# Editing a nanobody against a bacterial acyltransferase domain-containing protein

The target is a bacterial acyltransferase domain-containing protein, and the sequence used here may be a single domain of it. The binding site lies mostly on helices, where aromatic and aliphatic side chains form a hydrophobic surface alongside polar and charged residues.

Target sequence: GAQQLGMGRALLESCAAYRATFEEACGYFDELLDLPLRDVMFAEEGSEAAARLNETAYAQPALFTVEVALFRQLEQWGIAPDILLGHS

The binder is a nanobody of 120 residues, with three variable loops, CDR1, CDR2 and CDR3, on a supporting framework.

Starting nanobody: EVQLVESGGGLVQPGGSLRLSCTTSTSIFLMFIMGWYRQAPGKQRELVASISNEGIANYADSMKGRFTISRDNARNTVFLEMNNLTTEDTAVYYCNAEPIFNKRGDDDYWGQGTQVTVSS

All structures and outcomes here are computed, so read each binding effect as a prediction, not a measurement. Numbering is sequential along each chain and follows no antibody scheme.

At the start, the nanobody meets the target through CDR1, CDR3 and its framework residues Asn73 and Asn76. Each step edits the parent, meaning the best design so far, and edits are carried forward only when the variant improves on it.

## Step 1: M31Y and E54T

Binder Met31, in CDR1, rests against target Ala25, Tyr28, Phe29 and Phe64, while binder Glu54, in CDR2, only grazes target His87 and Ser88. Introducing M31Y and E54T lowers the predicted affinity, and the parent stays.

The new tyrosine keeps the aromatic neighbors but loses target Ala25, and binder Leu30 and Asn73 no longer lie against target Phe71. A bulky, rigid ring may displace the loop, although E54T could also contribute.

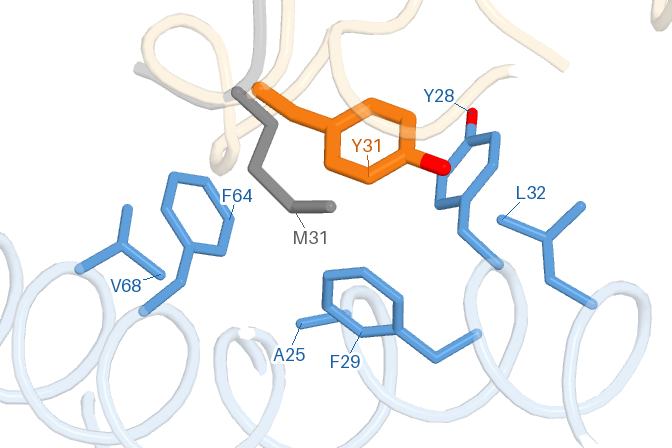
M31Y among target Ala25, Tyr28, Phe29 and Phe64, with the old side chain gray, the new one orange and target residues blue. Throughout, dashed lines are the polar contacts of just the one model drawn; the text follows the consensus of the predictions, so the two can differ.

## Step 2: T26S, F29Y, N53F and F101W

In CDR1, Thr26 hydrogen-bonds to target Glu24, and the binder's own Phe29 brushes target Arg72. CDR2's Asn53 grazes target Phe64. CDR3's Phe101 nestles among target Phe29, Gln60, Pro61 and Phe64, with a backbone hydrogen bond to target Tyr28. Predicted binding with these four edits worsens, so they are dropped.

Ser26 keeps its hydrogen bond, Tyr29 finds no steady partner and Phe53 reaches target Phe71. Trp101 contacts target Tyr28, Phe29 and Phe64 but gives up Gln60, Pro61 and the backbone bond. Binder Ser27 also loses its bond to target Thr21. Tryptophan may fit this spot poorly, but its effect is not isolated.

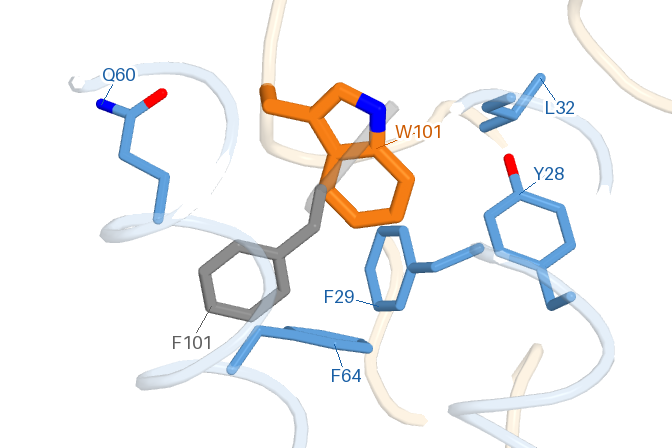
F101W near target Tyr28, Phe29, Gln60 and Phe64, with the old binder laid onto the new pose.

## Step 3: I28W and K103I

Ile28 of CDR1 fits against target Glu24, Ala25, Tyr28 and Val68, and Lys103 of CDR3 leans on target Leu32. The prediction for I28W with K103I is a probable large loss of affinity, and neither is kept.

The variant has no reliable bound position from which to read contacts. Tryptophan may be too large for the space isoleucine fills, though removing the lysine may matter too.

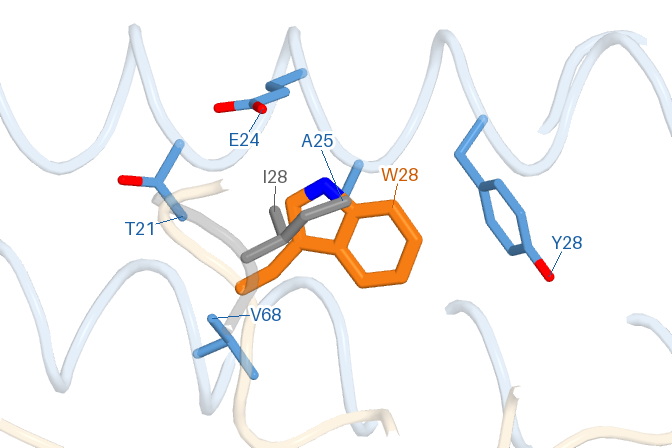
I28W beside target Thr21, Glu24, Ala25, Tyr28 and Val68.

## Step 4: T26I

This edit replaces CDR1's Thr26, a hydrogen-bond partner of target Glu24, with isoleucine. The variant is predicted to associate less readily than the parent and is set aside.

Ile26 only skims target Glu24 and Arg72, and binder Ser27 again loses its bond to target Thr21. Threonine probably helps both by supplying a hydroxyl and by positioning its neighbor, since the serine variant of step 2 also lacks that neighboring bond.

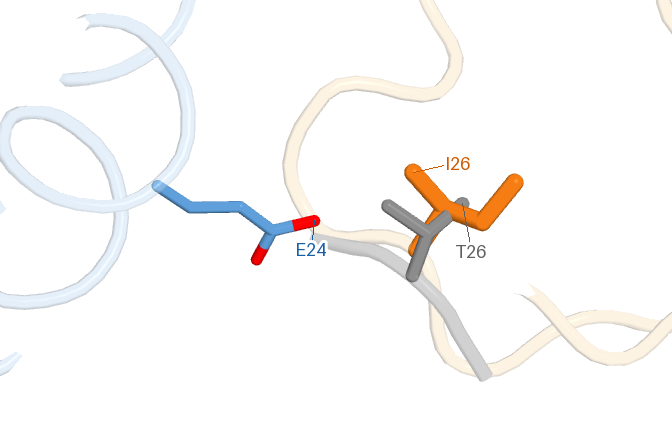
T26I beside target Glu24.

## Step 5: L30S

CDR1's Leu30 lies against target Phe71 and Leu85. Introducing L30S leaves the predicted affinity about the same, so the parent is retained.

The small, polar serine makes only glancing contact with target Phe64 and Val68. The leucine's packing apparently adds little, a reminder that a visible contact need not be an important one.

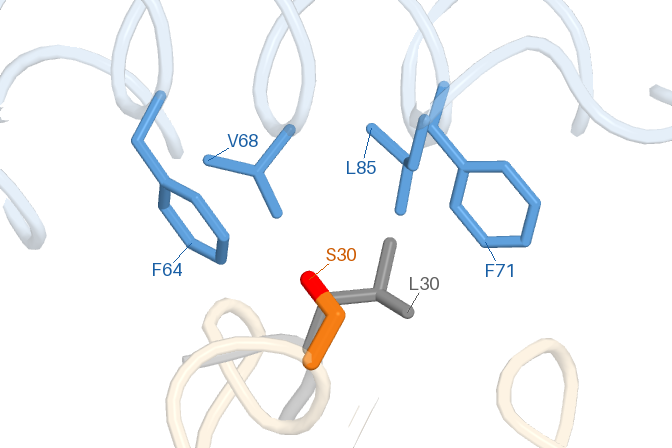
L30S with target Phe64, Val68, Phe71 and Leu85.

## Step 6: I28V

This edit trims one carbon from binder Ile28, which touches target Glu24, Ala25, Tyr28 and Val68. Modeled binding with I28V worsens, and isoleucine stays.

Valine still meets target Glu24 and Ala25 but falls short of Tyr28 and Val68. It probably leaves hydrophobic space unfilled, so even a conservative substitution has a cost.

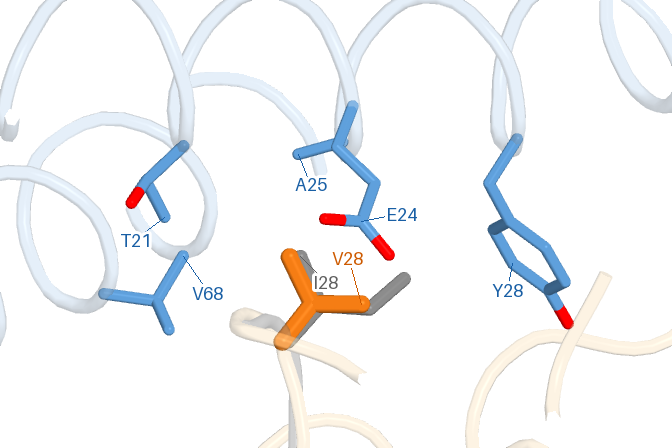
I28V next to target Glu24, Ala25, Tyr28 and Val68.

## Step 7: T26E, L30S, F101P and D106W

Binder Thr26 bonds to target Glu24, Leu30 covers target Phe71 and Leu85, and Phe101 occupies the patch around target Pro61. CDR3's Asp106 has no steady partner. Together, the four edits probably bring a large loss in the predicted affinity, and all are discarded.

No dependable complex emerges. Glu26 could repel target Glu24, while proline removes both an aromatic ring and a backbone NH. L30S, tolerated alone, is a less likely cause.

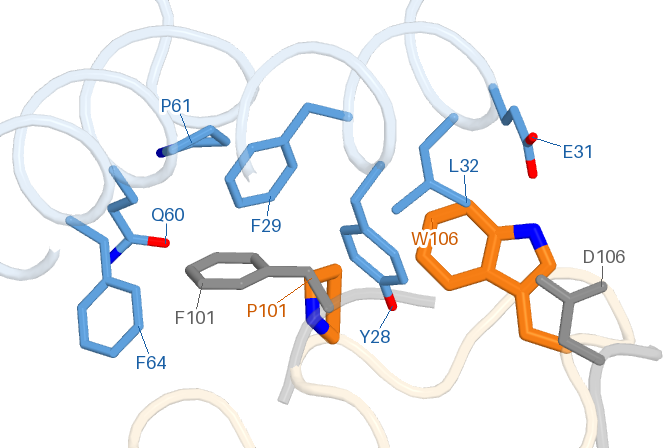
F101P and D106W near target Tyr28, Phe29, Glu31 and Phe64, with the variant laid onto the parent's pose.

## Step 8: M31I, N53F, P99T and K103R

Binder Met31 sits among the target's aromatic rings, and Asn53 grazes target Phe64. In CDR3, Pro99 rests on target Tyr28 and Lys103 on target Leu32. The variant is expected to associate far less readily than the parent, which remains in place.

Its placement is too uncertain for contacts to explain the loss. Branching near the backbone at binder position 31, or losing the stiffness of Pro99, might distort the loops.

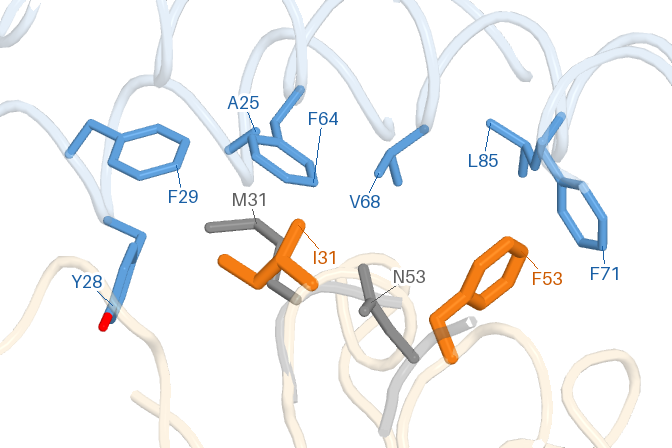
M31I and N53F with target Tyr28, Phe29, Phe64 and Phe71.

## Step 9: I28F, N53M, F101V and D106A

Binder Ile28 and Phe101 both contact target Tyr28 and nearby hydrophobic residues, whereas binder Asn53 touches lightly and Asp106 has no lasting contact. Introducing these edits sharply decreases the computed affinity, and none is carried forward.

The model cannot place this variant with confidence. It plausibly overfills one hydrophobic space with Phe28 and underfills another with Val101.

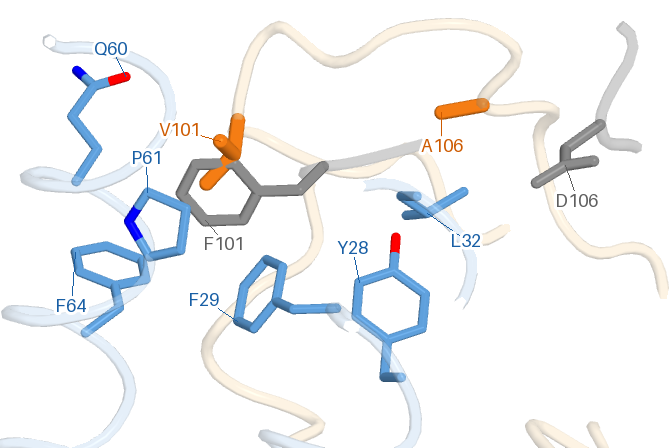
F101V and D106A near target Tyr28, Phe29, Pro61 and Phe64.

## Step 10: S27W, I28Y, L30V and F101V

CDR1's Ser27 hydrogen-bonds to target Thr21 and Glu24, with backbone bonds to target Glu24 and Arg72. Binder Ile28, Leu30 and Phe101 lie against target Val68, Phe71 and Phe64 respectively, among other residues. Predicted binding with these edits worsens greatly, and the parent stands.

Again there is no trustworthy bound structure. Adjacent large rings could disrupt CDR1's hydrogen bonds, although the two valines may share responsibility.

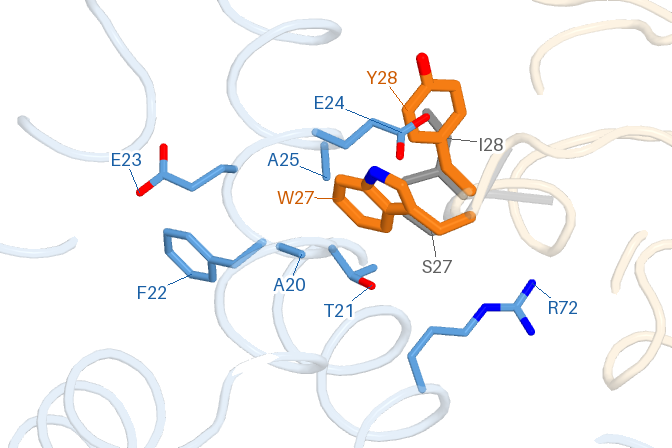
S27W and I28Y near target Thr21, Glu24, Ala25 and Arg72, with the variant laid onto the parent's pose.

## Step 11: N102P and K103R

In CDR3, Asn102 brushes target Tyr28 and Leu32, and Lys103 leans on that same leucine. The prediction for N102P with K103R is a probable gain in affinity, and this variant becomes the parent.

Arg103 lies along target Tyr28, Glu31 and Leu32 and forms a salt bridge with the glutamate. Pro102 touches as lightly as the asparagine but may stiffen the loop. The charge pair is an appealing explanation, though neither edit is tested alone. K103R also appears in step 8, which shows how little a combined result says about each member.

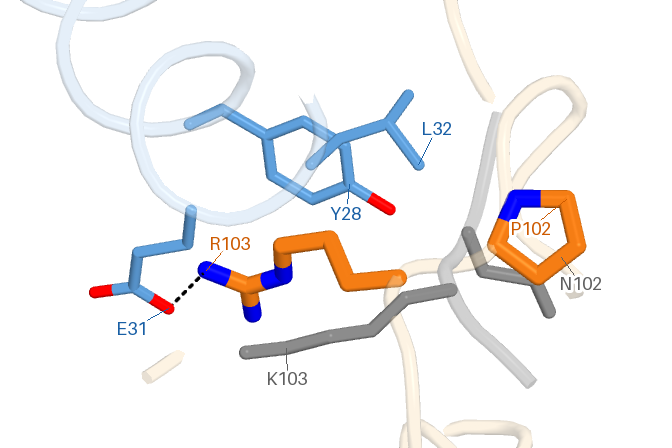
K103R and N102P beside target Tyr28, Glu31 and Leu32.

## Step 12: D106G and Y109F

In the new parent's CDR3, Asp106 hydrogen-bonds to target Tyr28, and Tyr109 grazes the same residue. The variant is predicted to associate about as readily as the parent, so the edits are not adopted.

Neither Gly106 nor Phe109 holds a steady contact, which suggests that the aspartate's hydrogen bond is dispensable.

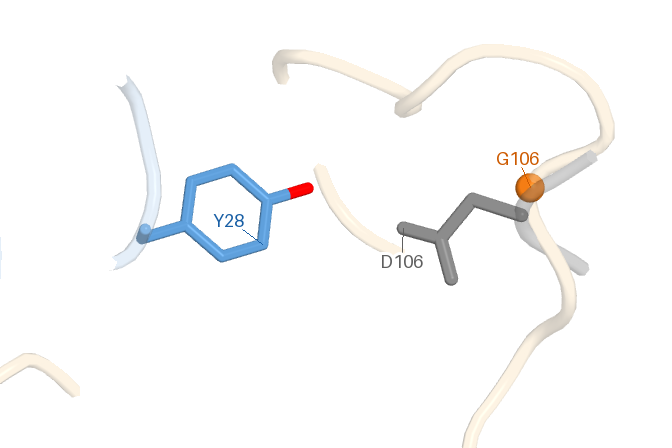
D106G beside target Tyr28.

## Step 13: S27N, I28R, N53W and F101D

In this parent, binder Ser27 bonds to target Glu24 and Arg72, and Ile28 meets target Glu24 and Ala25. Binder Asn53 skims target Phe64 and Leu85, while Phe101 keeps its place by target Pro61. Introducing the four edits greatly decreases the predicted affinity, and the parent is unchanged.

The variant lacks a credible docked position. Arg28 and Asp101 would put charges on largely hydrophobic surfaces, where shedding water is probably costly.

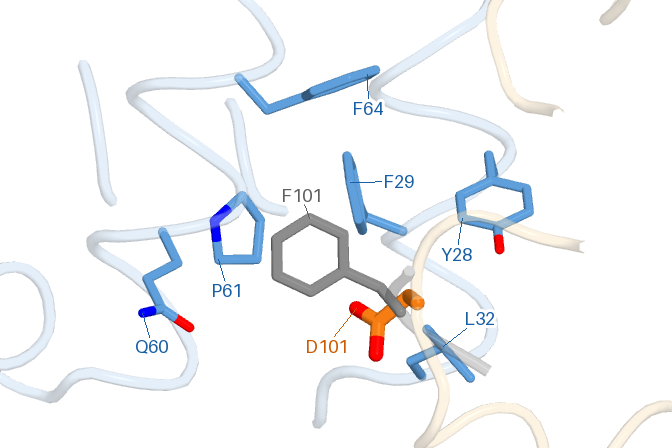
F101D among target Tyr28, Phe29, Gln60, Pro61 and Phe64.

## Step 14: F29L

The binder's Phe29, in CDR1, makes only marginal contact with target Arg72. Computed binding with F29L worsens, so phenylalanine is kept.

Leucine touches that arginine just as lightly, while binder Met31 gains contact with target Ala25 and framework Ala74 with target Glu75. These contacts do not explain the loss. The ring may instead support the shape of CDR1 from within.

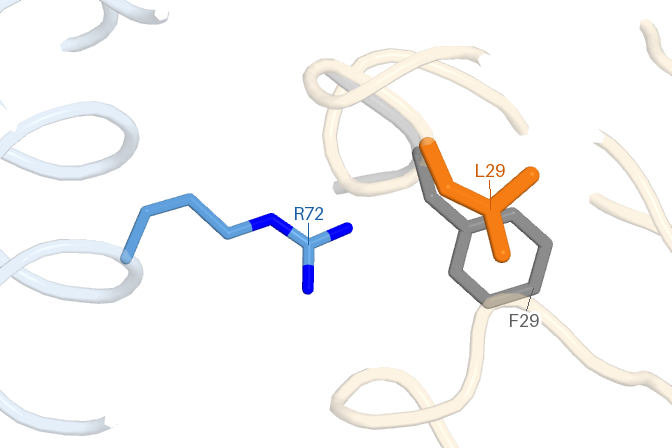
F29L near target Arg72.

## Step 15: L30S, N53S, R103E and D106L

Binder Leu30 now covers target Val68, Phe71 and Leu85, and Asn53 skims target Phe64 and Leu85. Binder Arg103 pairs with target Glu31, and Asp106 bonds to target Tyr28. For these edits, the model points to a probable large loss of affinity, and they are rejected.

Ser30 barely reaches the target, Ser53 and Glu103 have no steady partners, and binder Phe101 loses its backbone bond. Leu106 gains target Leu32, and binder Ser27 and Ala74 add contacts with target Arg72. Because edits at binder positions 30 and 106 are tolerated in steps 5 and 12, the charge reversal beside target Glu31 is a plausible cause, though not an isolated one.

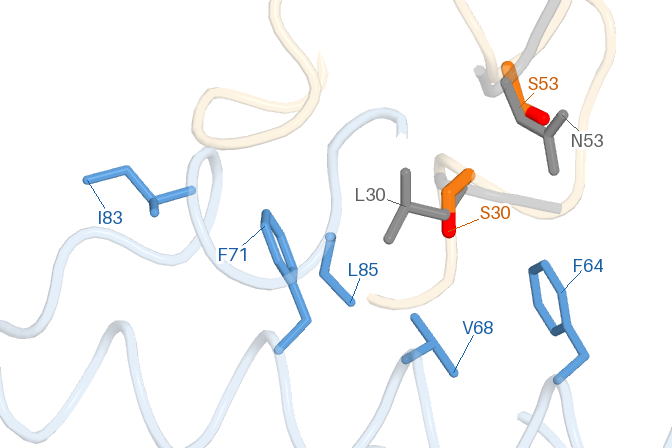
L30S and N53S with target Phe64, Val68, Phe71 and Leu85.

## Step 16: F32Y

This edit adds a hydroxyl to CDR1's Phe32, which has no lasting contact with the target. The variant is predicted to associate more readily than the parent and replaces it.

Binder Tyr32 just reaches target Tyr28, and binder Leu30 gains contact with target Phe64. With so little direct contact, the benefit may come from a subtle repositioning of the loop.

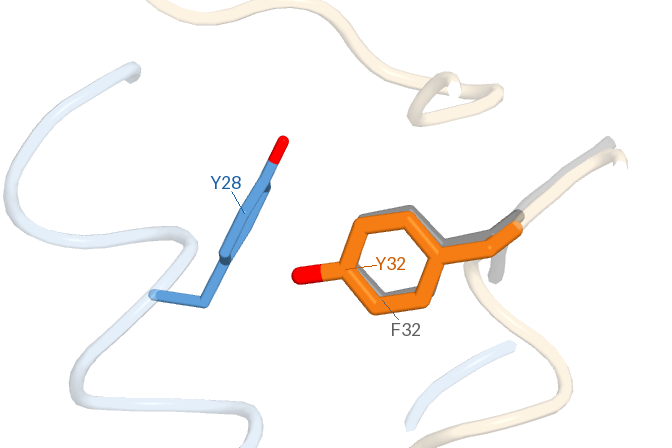
F32Y near target Tyr28.

## Step 17: M31L, E98R, G105P and D108Q

Binder Met31 lies against target Tyr28, Phe29 and Phe64, while CDR3's Glu98, Gly105 and Asp108 have no steady target partners. Introducing the four edits increases the predicted affinity, and all are carried forward.

Leu31 keeps target Tyr28 and Phe64, and the three new CDR3 residues still make no regular contact. Nearby, however, binder Pro99 regains target Tyr28, and binder Arg104 forms a salt bridge with target Glu31. Removing negative charges and adding a proline may reshape CDR3 to suit this acidic site, but no single edit can be credited.

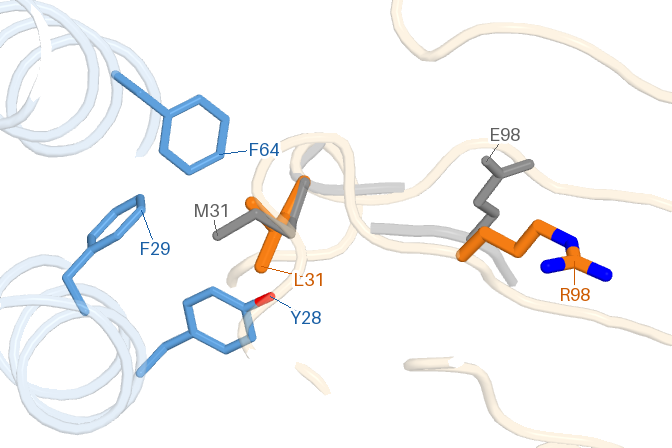
M31L and E98R with target Tyr28, Phe29 and Phe64.

## The final design

The best design overall comes from step 17 and carries M31L, F32Y, E98R, N102P, K103R, G105P and D108Q. It is predicted to bind far better than the starting nanobody, and its interface is modeled with confidence.

Final nanobody: EVQLVESGGGLVQPGGSLRLSCTTSTSIFLLYIMGWYRQAPGKQRELVASISNEGIANYADSMKGRFTISRDNARNTVFLEMNNLTTEDTAVYYCNARPIFPRRPDDQYWGQGTQVTVSS

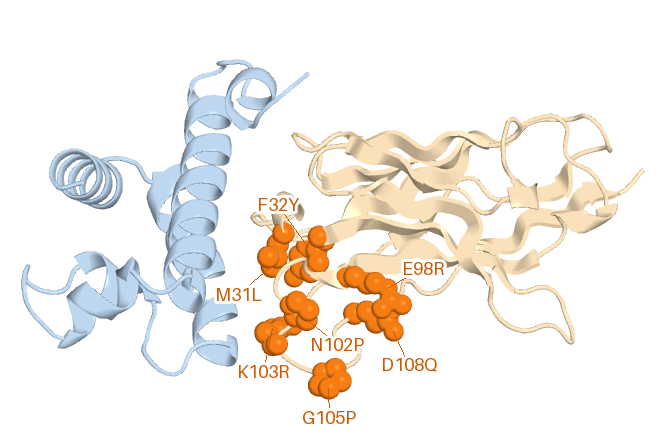
The whole final complex, with the target pale blue, the binder pale orange and side chains that differ from the start as orange spheres.

## What this target wants from a binder

In CDR1, the predictions favor small hydroxyl-bearing residues, Thr26 and Ser27, facing target Thr21 and Glu24. Beside them they favor Ile28: valine does worse, and every variant with an aromatic or charged residue there fares far worse, although always with other edits present. Binder Leu30 and Leu31 cover the hydrophobic surface around target Phe64, with position 30 tolerating serine and position 31 accepting methionine or leucine. Binder Phe29 and Tyr32 are favored despite little direct contact, and framework Asn73 and Asn76 hydrogen-bond to target Arg72.

In CDR3, the predictions favor Phe101 against target Phe29, Gln60, Pro61 and Phe64, supported by binder Pro99 and Asp107 at target Tyr28 and by binder Ile100 at target Phe64. They also favor a proline-rich loop that presents Arg103 and Arg104 to target Glu31.

The same predictions argue against removing the hydroxyl at binder position 26 or shrinking the side chains at 28 and 29. Less directly, through combined edits, they argue against large rings at binder positions 27, 28 and 31, replacements for Phe101, and acidic residues facing target Glu24 or Glu31.